# Side-chain swaps in a nanobody against Pseudomonas phosphomannomutase

The target is phosphomannomutase from Pseudomonas.

Target sequence: MNTSKLLVERIGLFPSSGNIHVEVHDSTHVIERIQVLYADNSLDSDASGAGFSMVFADWRFKLQVSDPLSVCLCVESRGDSQFMQVKTAELLANICGTEERP

Starting nanobody, numbered sequentially along the chain: EVQLVESGGRLVRTGGSLRLSCAASGFTFSDYFMGWFRQAPGKEREVVAAIIDSDVPPWHADFVKGRFTISRDNAKNTVYLQMNSLKPEDTAVYYCAAQRISWDGSGPAKSYWGQGTQVTVSS

Predicted starting complex, target first:
Amino acid sequence: MNTSKLLVERIGLFPSSGNIHVEVHDSTHVIERIQVLYADNSLDSDASGAGFSMVFADWRFKLQVSDPLSVCLCVESRGDSQFMQVKTAELLANICGTEERP
Amino acid sequence: EVQLVESGGRLVRTGGSLRLSCAASGFTFSDYFMGWFRQAPGKEREVVAAIIDSDVPPWHADFVKGRFTISRDNAKNTVYLQMNSLKPEDTAVYYCAAQRISWDGSGPAKSYWGQGTQVTVSS
Repeated sequence: MNTSKLLVERIGLFPSSGNIHVEVHDSTHVIERIQVLYADNSLDSDASGAGFSMVFADWRFKLQVSDPLSVCLCVESRGDSQFMQVKTAELLANICGTEERP
Repeated sequence: EVQLVESGGRLVRTGGSLRLSCAASGFTFSDYFMGWFRQAPGKEREVVAAIIDSDVPPWHADFVKGRFTISRDNAKNTVYLQMNSLKPEDTAVYYCAAQRISWDGSGPAKSYWGQGTQVTVSS
């Protein structure tokens, strides 16, 4: 998959992953686990609707329930698209790791 | 039929190096995020490294940074984990996982996991 599909052509101050849909075993559990995992380092967080968002010094993300078996992730960074891409990979790995067992 | 098959795990000495491979089949490899995980006996599973695509910077957990490198070869449908400066605490079963991601919400696909490959680091 080409990184240009992650909206790297975005005009503005916040490079964005765009909306990434991820299939999970239990979307509510994933939301809960990711919220706990990232809470200690966040500068601000806002629970709204079917998910939450969190703000950090140089980046932020939103994670929302799409349905009981899927979530939607969007990651943005302050001016640094490589940093956004790395944080996106981190979040995807943690989402995968909190749901599945071998 | 989807398959992920890890290989390359073996016994190595402290300070040694090892390269793990994960061969994938049964899906369009380039559409999948790939990750490496590990689990030691009596411990919770840990996320080791992840890669969205070959031209996107990968992520590595802090406890392996500078020592492990994830990479992928889409032409061979294979993800790798290069492991250098191995320590006894790296002893674990290593698993690869694949997860489909989409931007248009088309066609859900579950996470897929391999059977694991044992890495043992002796003092």

Every structure and outcome here comes from computation, with no assay behind it.

## Serine 111 to glutamate

The first mutant changes serine 111 to glutamate in the binder's CDR3, where the serine only grazes the target's Cys96. The swap is predicted to render the binder far less sticky toward the target, and the starting design is kept. No reliable bound arrangement emerges, so the cause is uncertain, but a longer, charged side chain may be hard to accommodate near a stretch of target that carries Glu99 and Glu100.

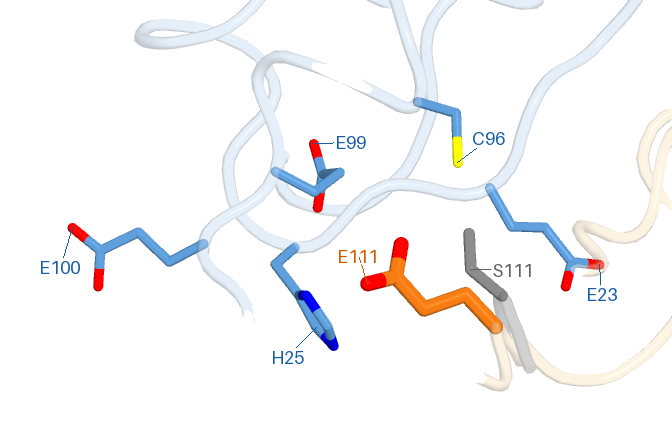
Serine 111 to glutamate, with the old side chain in gray, the new one in orange, and the target's Glu23, His25, Cys96, Glu99 and Glu100 in blue. Only one of the repeated predictions is pictured each time, with dashes for its possible hydrogen bonds; the description keeps to bonds found in a majority of the models.

## Glycine 105 to asparagine

Gly105 of CDR3 makes marginal contact with the target's His21. Changing it to asparagine renders the binder neither more nor less potent in predicted binding, and the swap is set aside. Asn105 stays just as marginal, although the binder's Trp103 gains contact with the target's Gly18. The position probably has room for a side chain but offers it little to hold.

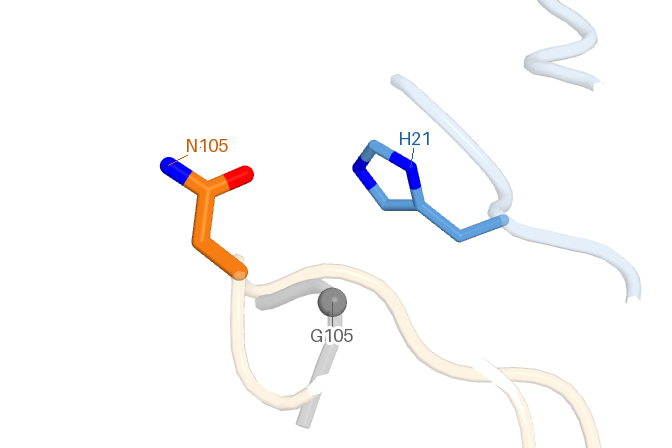
Glycine 105 to asparagine, beside the target's His21.

## Serine 30 to tyrosine and glutamine 99 to glutamate

This mutant pairs serine 30 to tyrosine in CDR1 with glutamine 99 to glutamate in CDR3. Ser30 brushes the target's Met1, while Gln99 rests on the target's Val22 and hydrogen bonds to the backbone of Glu23. Once both swaps are in place, the binder is expected to bind far more loosely, and neither is kept. The complex cannot be modelled with confidence. A bulky ring at position 30 or a negative charge near the target's Glu23 could be responsible, and this mutant cannot separate them.

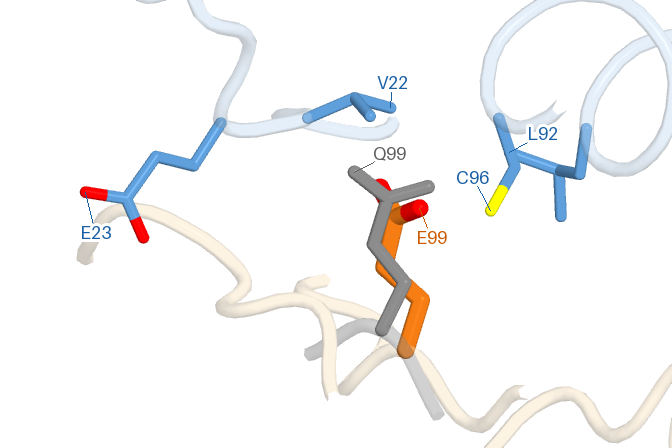
Glutamine 99 to glutamate, with the target's Val22, Glu23, Leu92 and Cys96.

## Glutamine 99 to histidine

The binder is next modified through glutamine 99 to histidine, again replacing the amide that meets the target's Val22 and Glu23. Its predicted affinity holds steady, and glutamine stays. His99 lies against the target's Cys96 instead, and the binder's Arg45 loses its hydrogen bond to the backbone of the target's Gly97. The new packing may offset these losses.

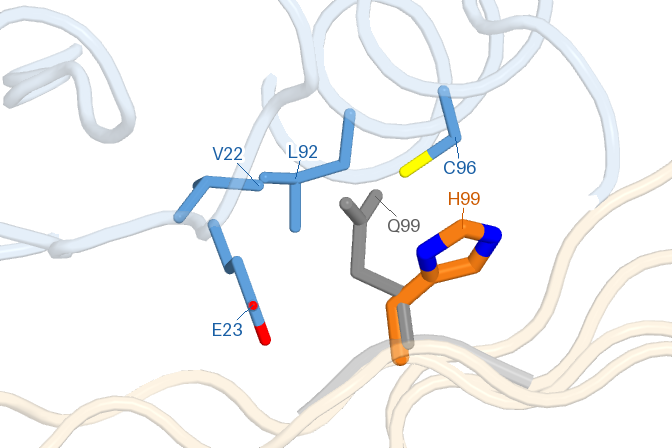
Glutamine 99 to histidine, among the target's Val22, Glu23, Leu92 and Cys96.

## Valine 56 to tyrosine

Val56 of CDR2 sits against Gln85 on a target helix. When tyrosine is put in its place, computed affinity for the target falls, and valine is retained. Tyr56 still reaches Gln85, but the binder's Arg45 loses its bond to the target's Gly97, and the binder's Trp103 leaves the target's Leu6. The larger ring may shift the whole nanobody enough to loosen contacts elsewhere.

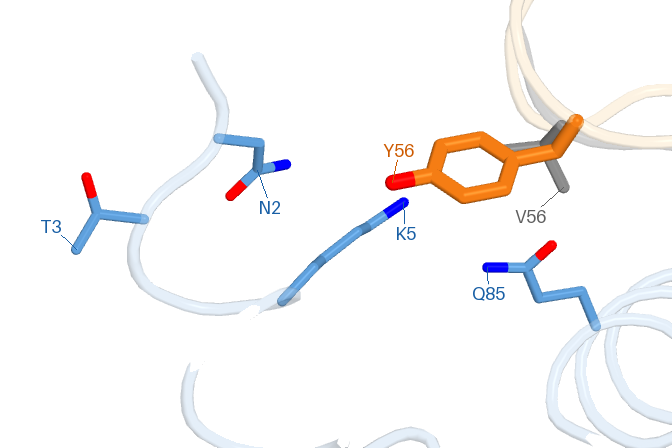
Valine 56 to tyrosine, with the target's Asn2, Thr3, Lys5 and Gln85.

## Aspartate 55 to isoleucine

Asp55, also in CDR2, has no persistent contact with the target. Changing it to isoleucine renders the modelled binder far less sticky, and the swap is dropped. The mutant finds no convincing placement, and the aspartate's contacts do not explain why. Aspartate often stabilises turns, so a branched hydrophobic replacement might distort the loop.

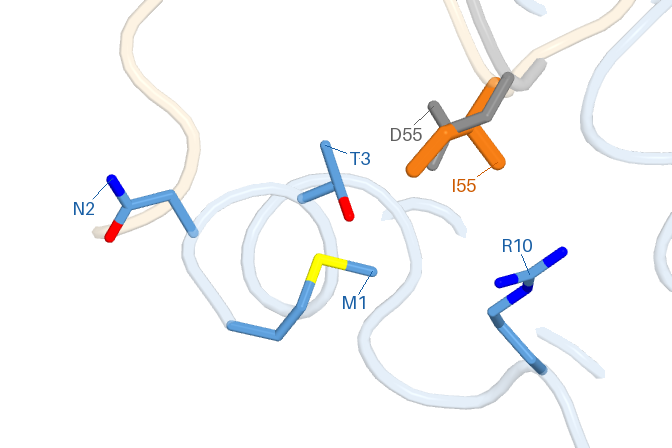
Aspartate 55 to isoleucine, with the target's Met1, Asn2, Thr3 and Arg10.

## Phenylalanine 33 to isoleucine

Phe33 of CDR1 covers Leu92 and Ala93, a nonpolar patch on the target helix. Swapping it for isoleucine is predicted to render the binder far less potent at binding, so the best design so far is unchanged. No dependable complex is available to inspect. Hydrophobicity alone appears insufficient here, and isoleucine's branch next to the backbone may be the wrong shape for the space.

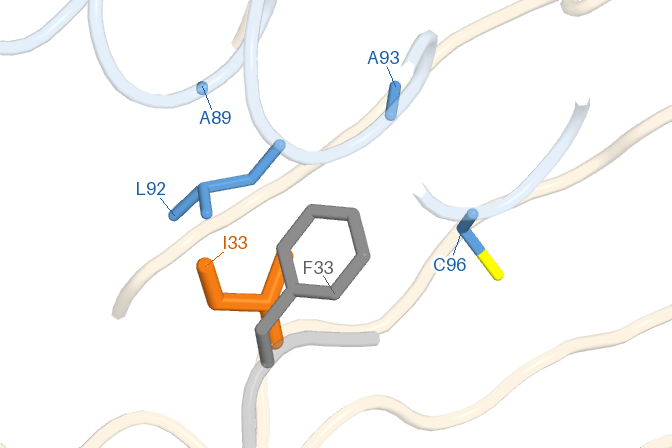
Phenylalanine 33 to isoleucine, with the target's Ala89, Leu92, Ala93 and Cys96.

## Tryptophan 59 to arginine

Trp59 of CDR2 spreads across the target's Val86, Ala89, Glu90 and Ala93, and hydrogen bonds to Glu90. Once arginine replaces it, the binder is predicted to bind far more loosely, and tryptophan stays. The binding geometry becomes uncertain. Arginine could in principle pair with Glu90, but its flexible, charged side chain probably cannot stand in for a broad ring on this largely nonpolar surface.

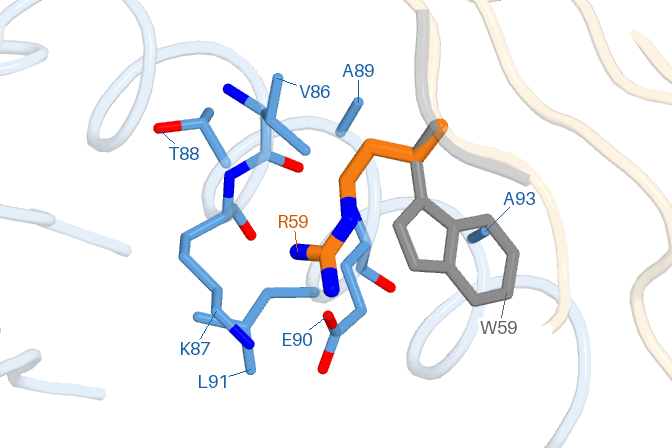
Tryptophan 59 to arginine, laid onto the earlier design's pose, with target residues including Val86, Ala89, Glu90 and Ala93.

## Serine 102 to lysine

Ser102 of CDR3 forms a backbone-to-backbone hydrogen bond with His21 in a target strand. The binder is modified through serine 102 to lysine, and its predicted affinity falls, so serine is kept. Lys102 loses that bond and only skims the target's Asn19 and Ile20. Further along the loop, the binder's Pro108 meets the target's Ser70, while its Ala109 and Lys110 engage the target's Glu23. The loop seems to rearrange, with new contacts that do not repay the lost strand pairing.

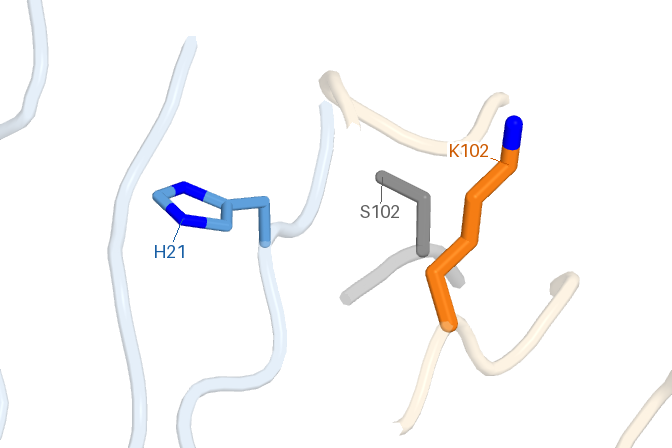
Serine 102 to lysine, beside the target's His21.

## Tryptophan 59 to valine

This mutant changes tryptophan 59 to valine, removing the ring that spans the target helix from Val86 to Ala93. When valine is put into the binder, predicted affinity falls steeply, and the swap is discarded. No trustworthy complex results. Taken with the arginine mutant, this suggests that neither hydrogen bond donors nor a small nonpolar group can replace the indole, which offers both a donor and a wide flat surface.

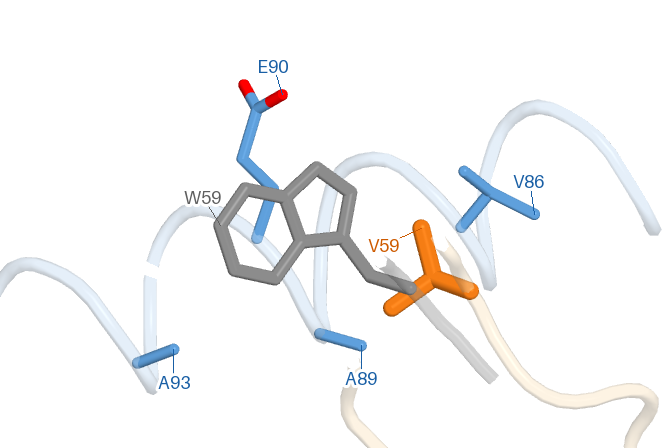
Tryptophan 59 to valine, with the target's Val86, Ala89, Glu90 and Ala93.

## Lysine 110 to glutamate

Lys110 of CDR3 lies at the fringe of the target's Glu23. Reversing its charge with glutamate renders the binder no more or less sticky in the prediction, and the swap is not carried forward. The backbone of Glu110 hydrogen bonds to Glu23, and the binder's Trp103 gains the target's Gly18, but the binder's Arg45 loses its bond to the target's Gly97. The lysine's positive charge apparently contributes little.

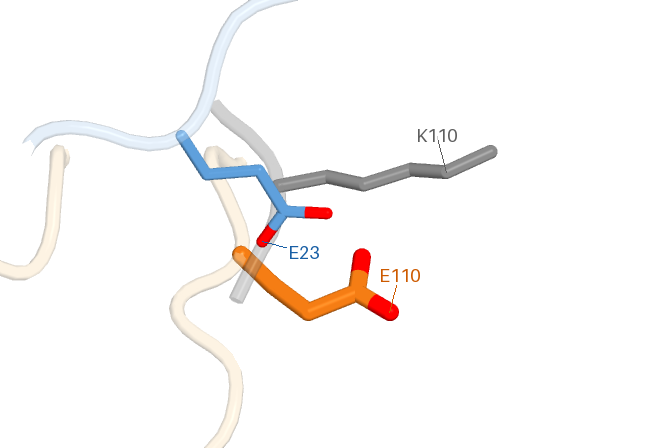
Lysine 110 to glutamate, beside the target's Glu23.

## Phenylalanine 33 to alanine and glutamine 99 to glutamate

Phenylalanine 33 to alanine removes the ring over the target's Leu92 and Ala93, while glutamine 99 to glutamate alters the partner of the target's Val22 and Glu23. Together they render the binder far less potent in predicted binding, and both are dropped. The mutant has no well-defined position on the target. Both double mutants containing Glu99 fare badly, perhaps because a carboxylate cannot donate a hydrogen bond, but that swap is never isolated and lost packing at position 33 could suffice.

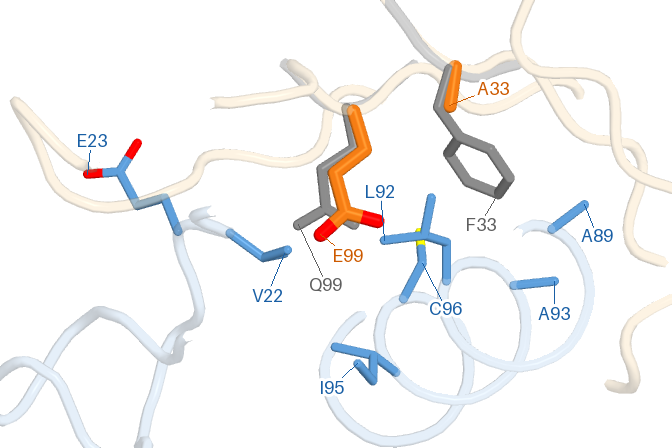
Phenylalanine 33 to alanine and glutamine 99 to glutamate, laid onto the earlier design's pose, with target residues including Val22, Glu23, Leu92, Ala93 and Cys96.

## Lysine 110 to arginine

Lysine 110 to arginine preserves the positive charge of a residue that only grazes the target's Glu23. Once arginine is in place, the binder is expected to bind much as before, and the best design so far stands. Arg110 is no more engaged with Glu23 than lysine is, which again suggests that charge pairing matters little here.

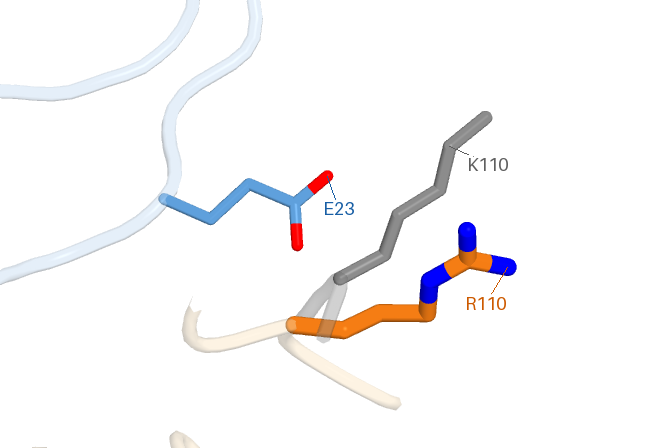
Lysine 110 to arginine, beside the target's Glu23.

## Proline 58 to isoleucine

Pro58 of CDR2 makes only glancing contact with the target's Val86. The binder is modified through proline 58 to isoleucine, and its computed affinity falls sharply, so proline remains. No reliable arrangement is found, and so light a contact does not account for the loss. The rigid proline may instead hold the loop in a shape that presents the neighbouring Trp59.

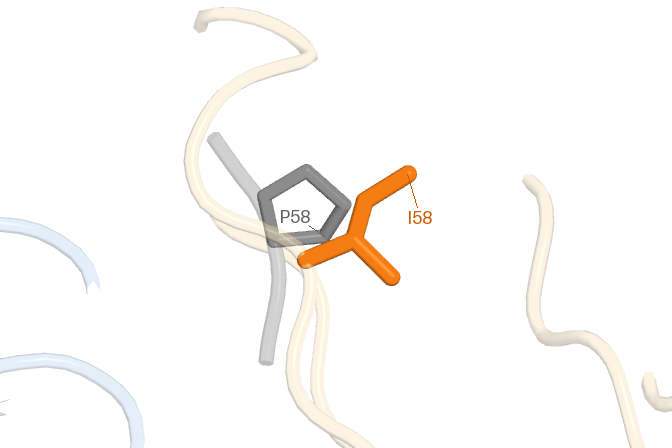
Proline 58 to isoleucine, with no target residue close enough to be drawn.

## Lysine 110 to serine

Lysine 110 to serine places a short, neutral side chain where the lysine brushes the target's Glu23. When this swap is put into the binder, predicted affinity rises, and the mutant becomes the best design so far. Ser110 also only brushes Glu23, so the contacts do not explain the gain. Since lysine, arginine and glutamate behave alike, the benefit may come from shedding a long, charged side chain of either sign.

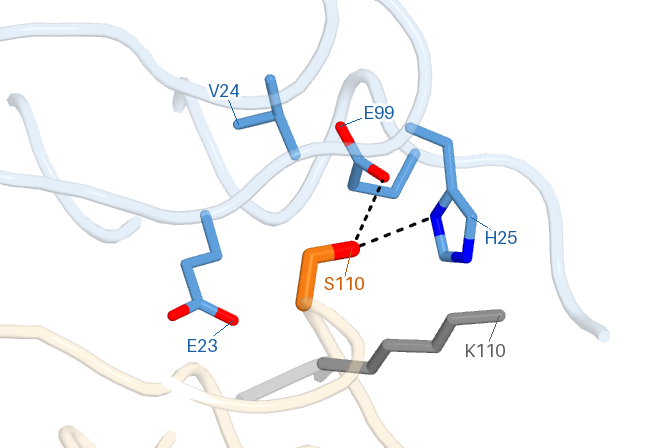
Lysine 110 to serine, with the target's Glu23, Val24, His25 and Glu99.

## Serine 106 to threonine

With Ser110 carried forward, this mutant changes serine 106 to threonine at a CDR3 position with no lasting target contact. The swap leaves the modelled binder about as sticky as before and is not retained. Thr106 likewise forms no stable contact, so its extra methyl group probably has nothing to engage.

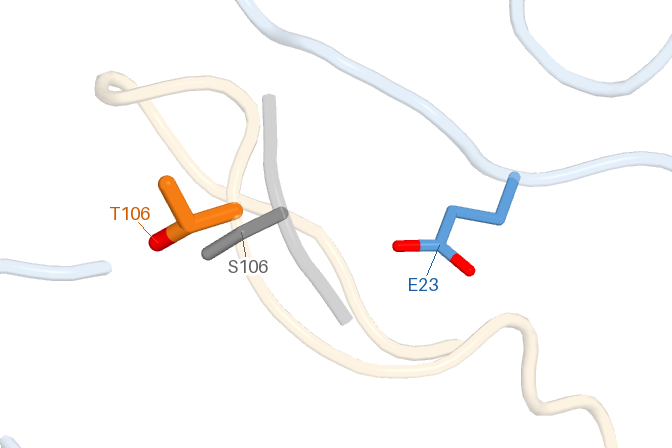
Serine 106 to threonine, with the target's Glu23.

## Phenylalanine 33 to serine and serine 102 to glycine

Phenylalanine 33 to serine replaces the ring on the target's Leu92 and Ala93, and serine 102 to glycine alters the residue paired with the backbone of the target's His21. The two swaps are predicted to render the binder far less potent at binding, and neither is kept. No credible complex emerges. Serine may leave the nonpolar patch uncovered and glycine may slacken the loop, but their shares of the loss are unknown.

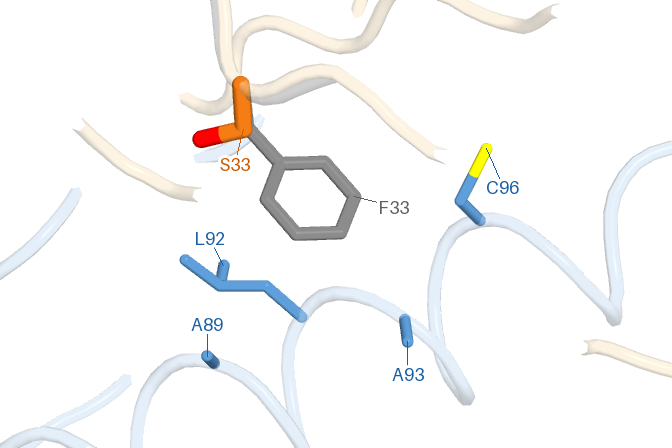
Phenylalanine 33 to serine, laid onto the earlier design's pose, with the target's Ala89, Leu92, Ala93 and Cys96.

## Phenylalanine 33 to leucine

Phenylalanine 33 to leucine exchanges the ring over the target's Leu92 and Ala93 for a smaller aliphatic group. Once leucine is in place, the binder is predicted to bind more tightly, and Leu33 joins Ser110 in the best design so far. Leu33 keeps Leu92 but gives up Ala93, so the gain probably reflects a better fit. Like phenylalanine, leucine branches one carbon further from the backbone than isoleucine does. This may explain why the two isomers fare so differently, although the isoleucine mutant also lacks Ser110.

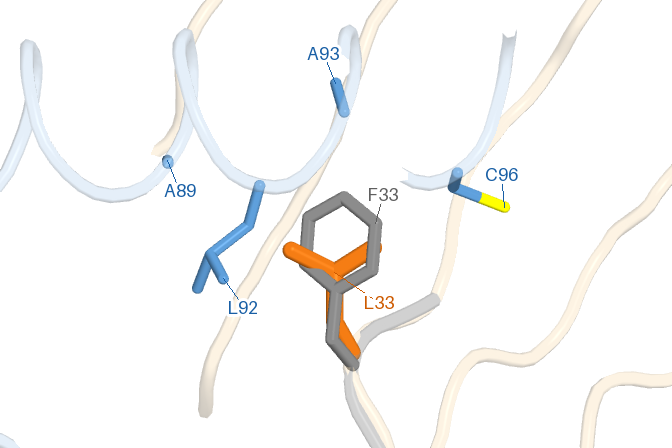
Phenylalanine 33 to leucine, with the target's Ala89, Leu92, Ala93 and Cys96.

## Proline 57 to alanine and proline 108 to threonine

This mutant combines proline 57 to alanine in CDR2 with proline 108 to threonine in CDR3. Pro57 rests on the target's Gln82, Gln85 and Val86, while Pro108 scarcely reaches the target's Glu23. Through these swaps the binder's predicted affinity rises, and both are carried forward.

Ala57 keeps the contact with Gln82 and makes a backbone hydrogen bond to Gln85. The backbones of the binder's Thr108 and Ala109 now both bond to the target's Glu23. Replacing proline frees a backbone NH and relaxes the chain, which may permit these bonds, but neither swap can be credited alone.

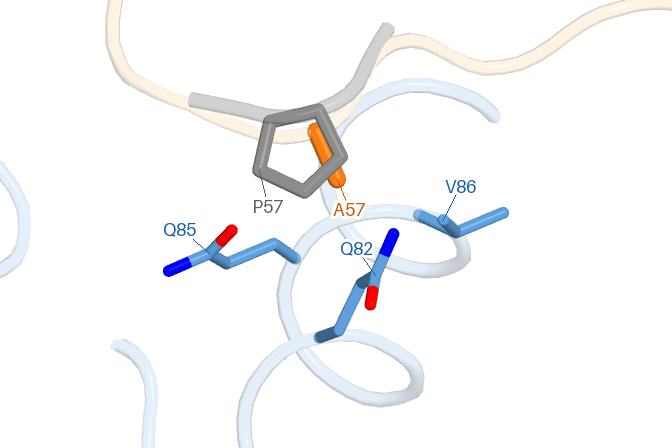
Proline 57 to alanine, with the target's Gln82, Gln85 and Val86.

## The design with Leu33, Ala57, Thr108 and Ser110

The best design overall carries phenylalanine 33 to leucine, proline 57 to alanine, proline 108 to threonine and lysine 110 to serine. Its predicted binding is far better than that of the starting nanobody, and its interface is modelled with confidence.

Final sequence: EVQLVESGGRLVRTGGSLRLSCAASGFTFSDYLMGWFRQAPGKEREVVAAIIDSDVAPWHADFVKGRFTISRDNAKNTVYLQMNSLKPEDTAVYYCAAQRISWDGSGTASSYWGQGTQVTVSS

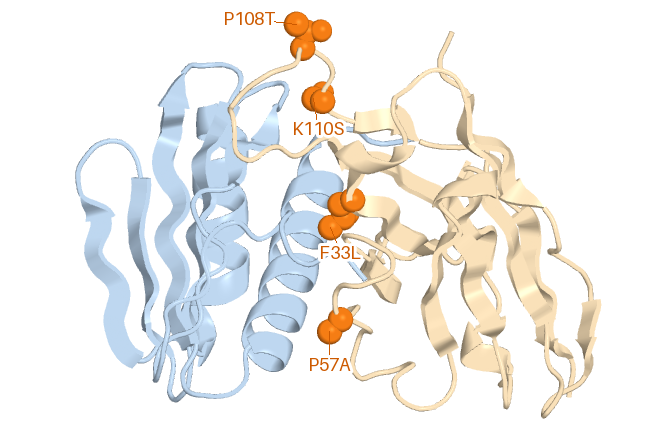
The whole final complex, with the target in pale blue, the binder in pale orange and the side chains that differ from the start as orange spheres.

The predictions favor a binder that covers the target helix from Gln82 to Gly97 with well-fitted, mostly nonpolar side chains. The binder's Trp59 lies over the target's Val86, Ala89 and Glu90, and neither arginine nor valine can replace it. The binder's Leu33, Ile52 and Ile101 gather around the target's Leu92, with leucine the preferred residue among those tried at position 33. The framework residues Phe37, Arg45 and Trp113, which remain untested, meet the helix at Cys96 and Gly97.

Along the target's strand from Ile20 to Glu23, the predictions favor a CDR3 that can make backbone hydrogen bonds. The binder's Ser102 pairs with His21, and its Gln99, Thr108 and Ala109 bond to Glu23, although histidine is tolerated at position 99. Nearby, the binder's Trp103 lies against the target's Lys5, Leu6 and Ile20. A small polar residue suits position 110, where serine in the final complex touches the target's Val24 and hydrogen bonds to His25.

The swaps to avoid, on these predictions, are glutamate at binder position 111, lysine at 102, tyrosine at 56 and isoleucine at 33. Glutamate at 99, glycine at 102 and very small residues at 33 are suspect, though seen only in combination. Replacing Pro57 and Pro108 together is favored, but Asp55 and Pro58 are best kept: both have little contact with the target in the starting design, yet isoleucine at either position carries a large predicted cost.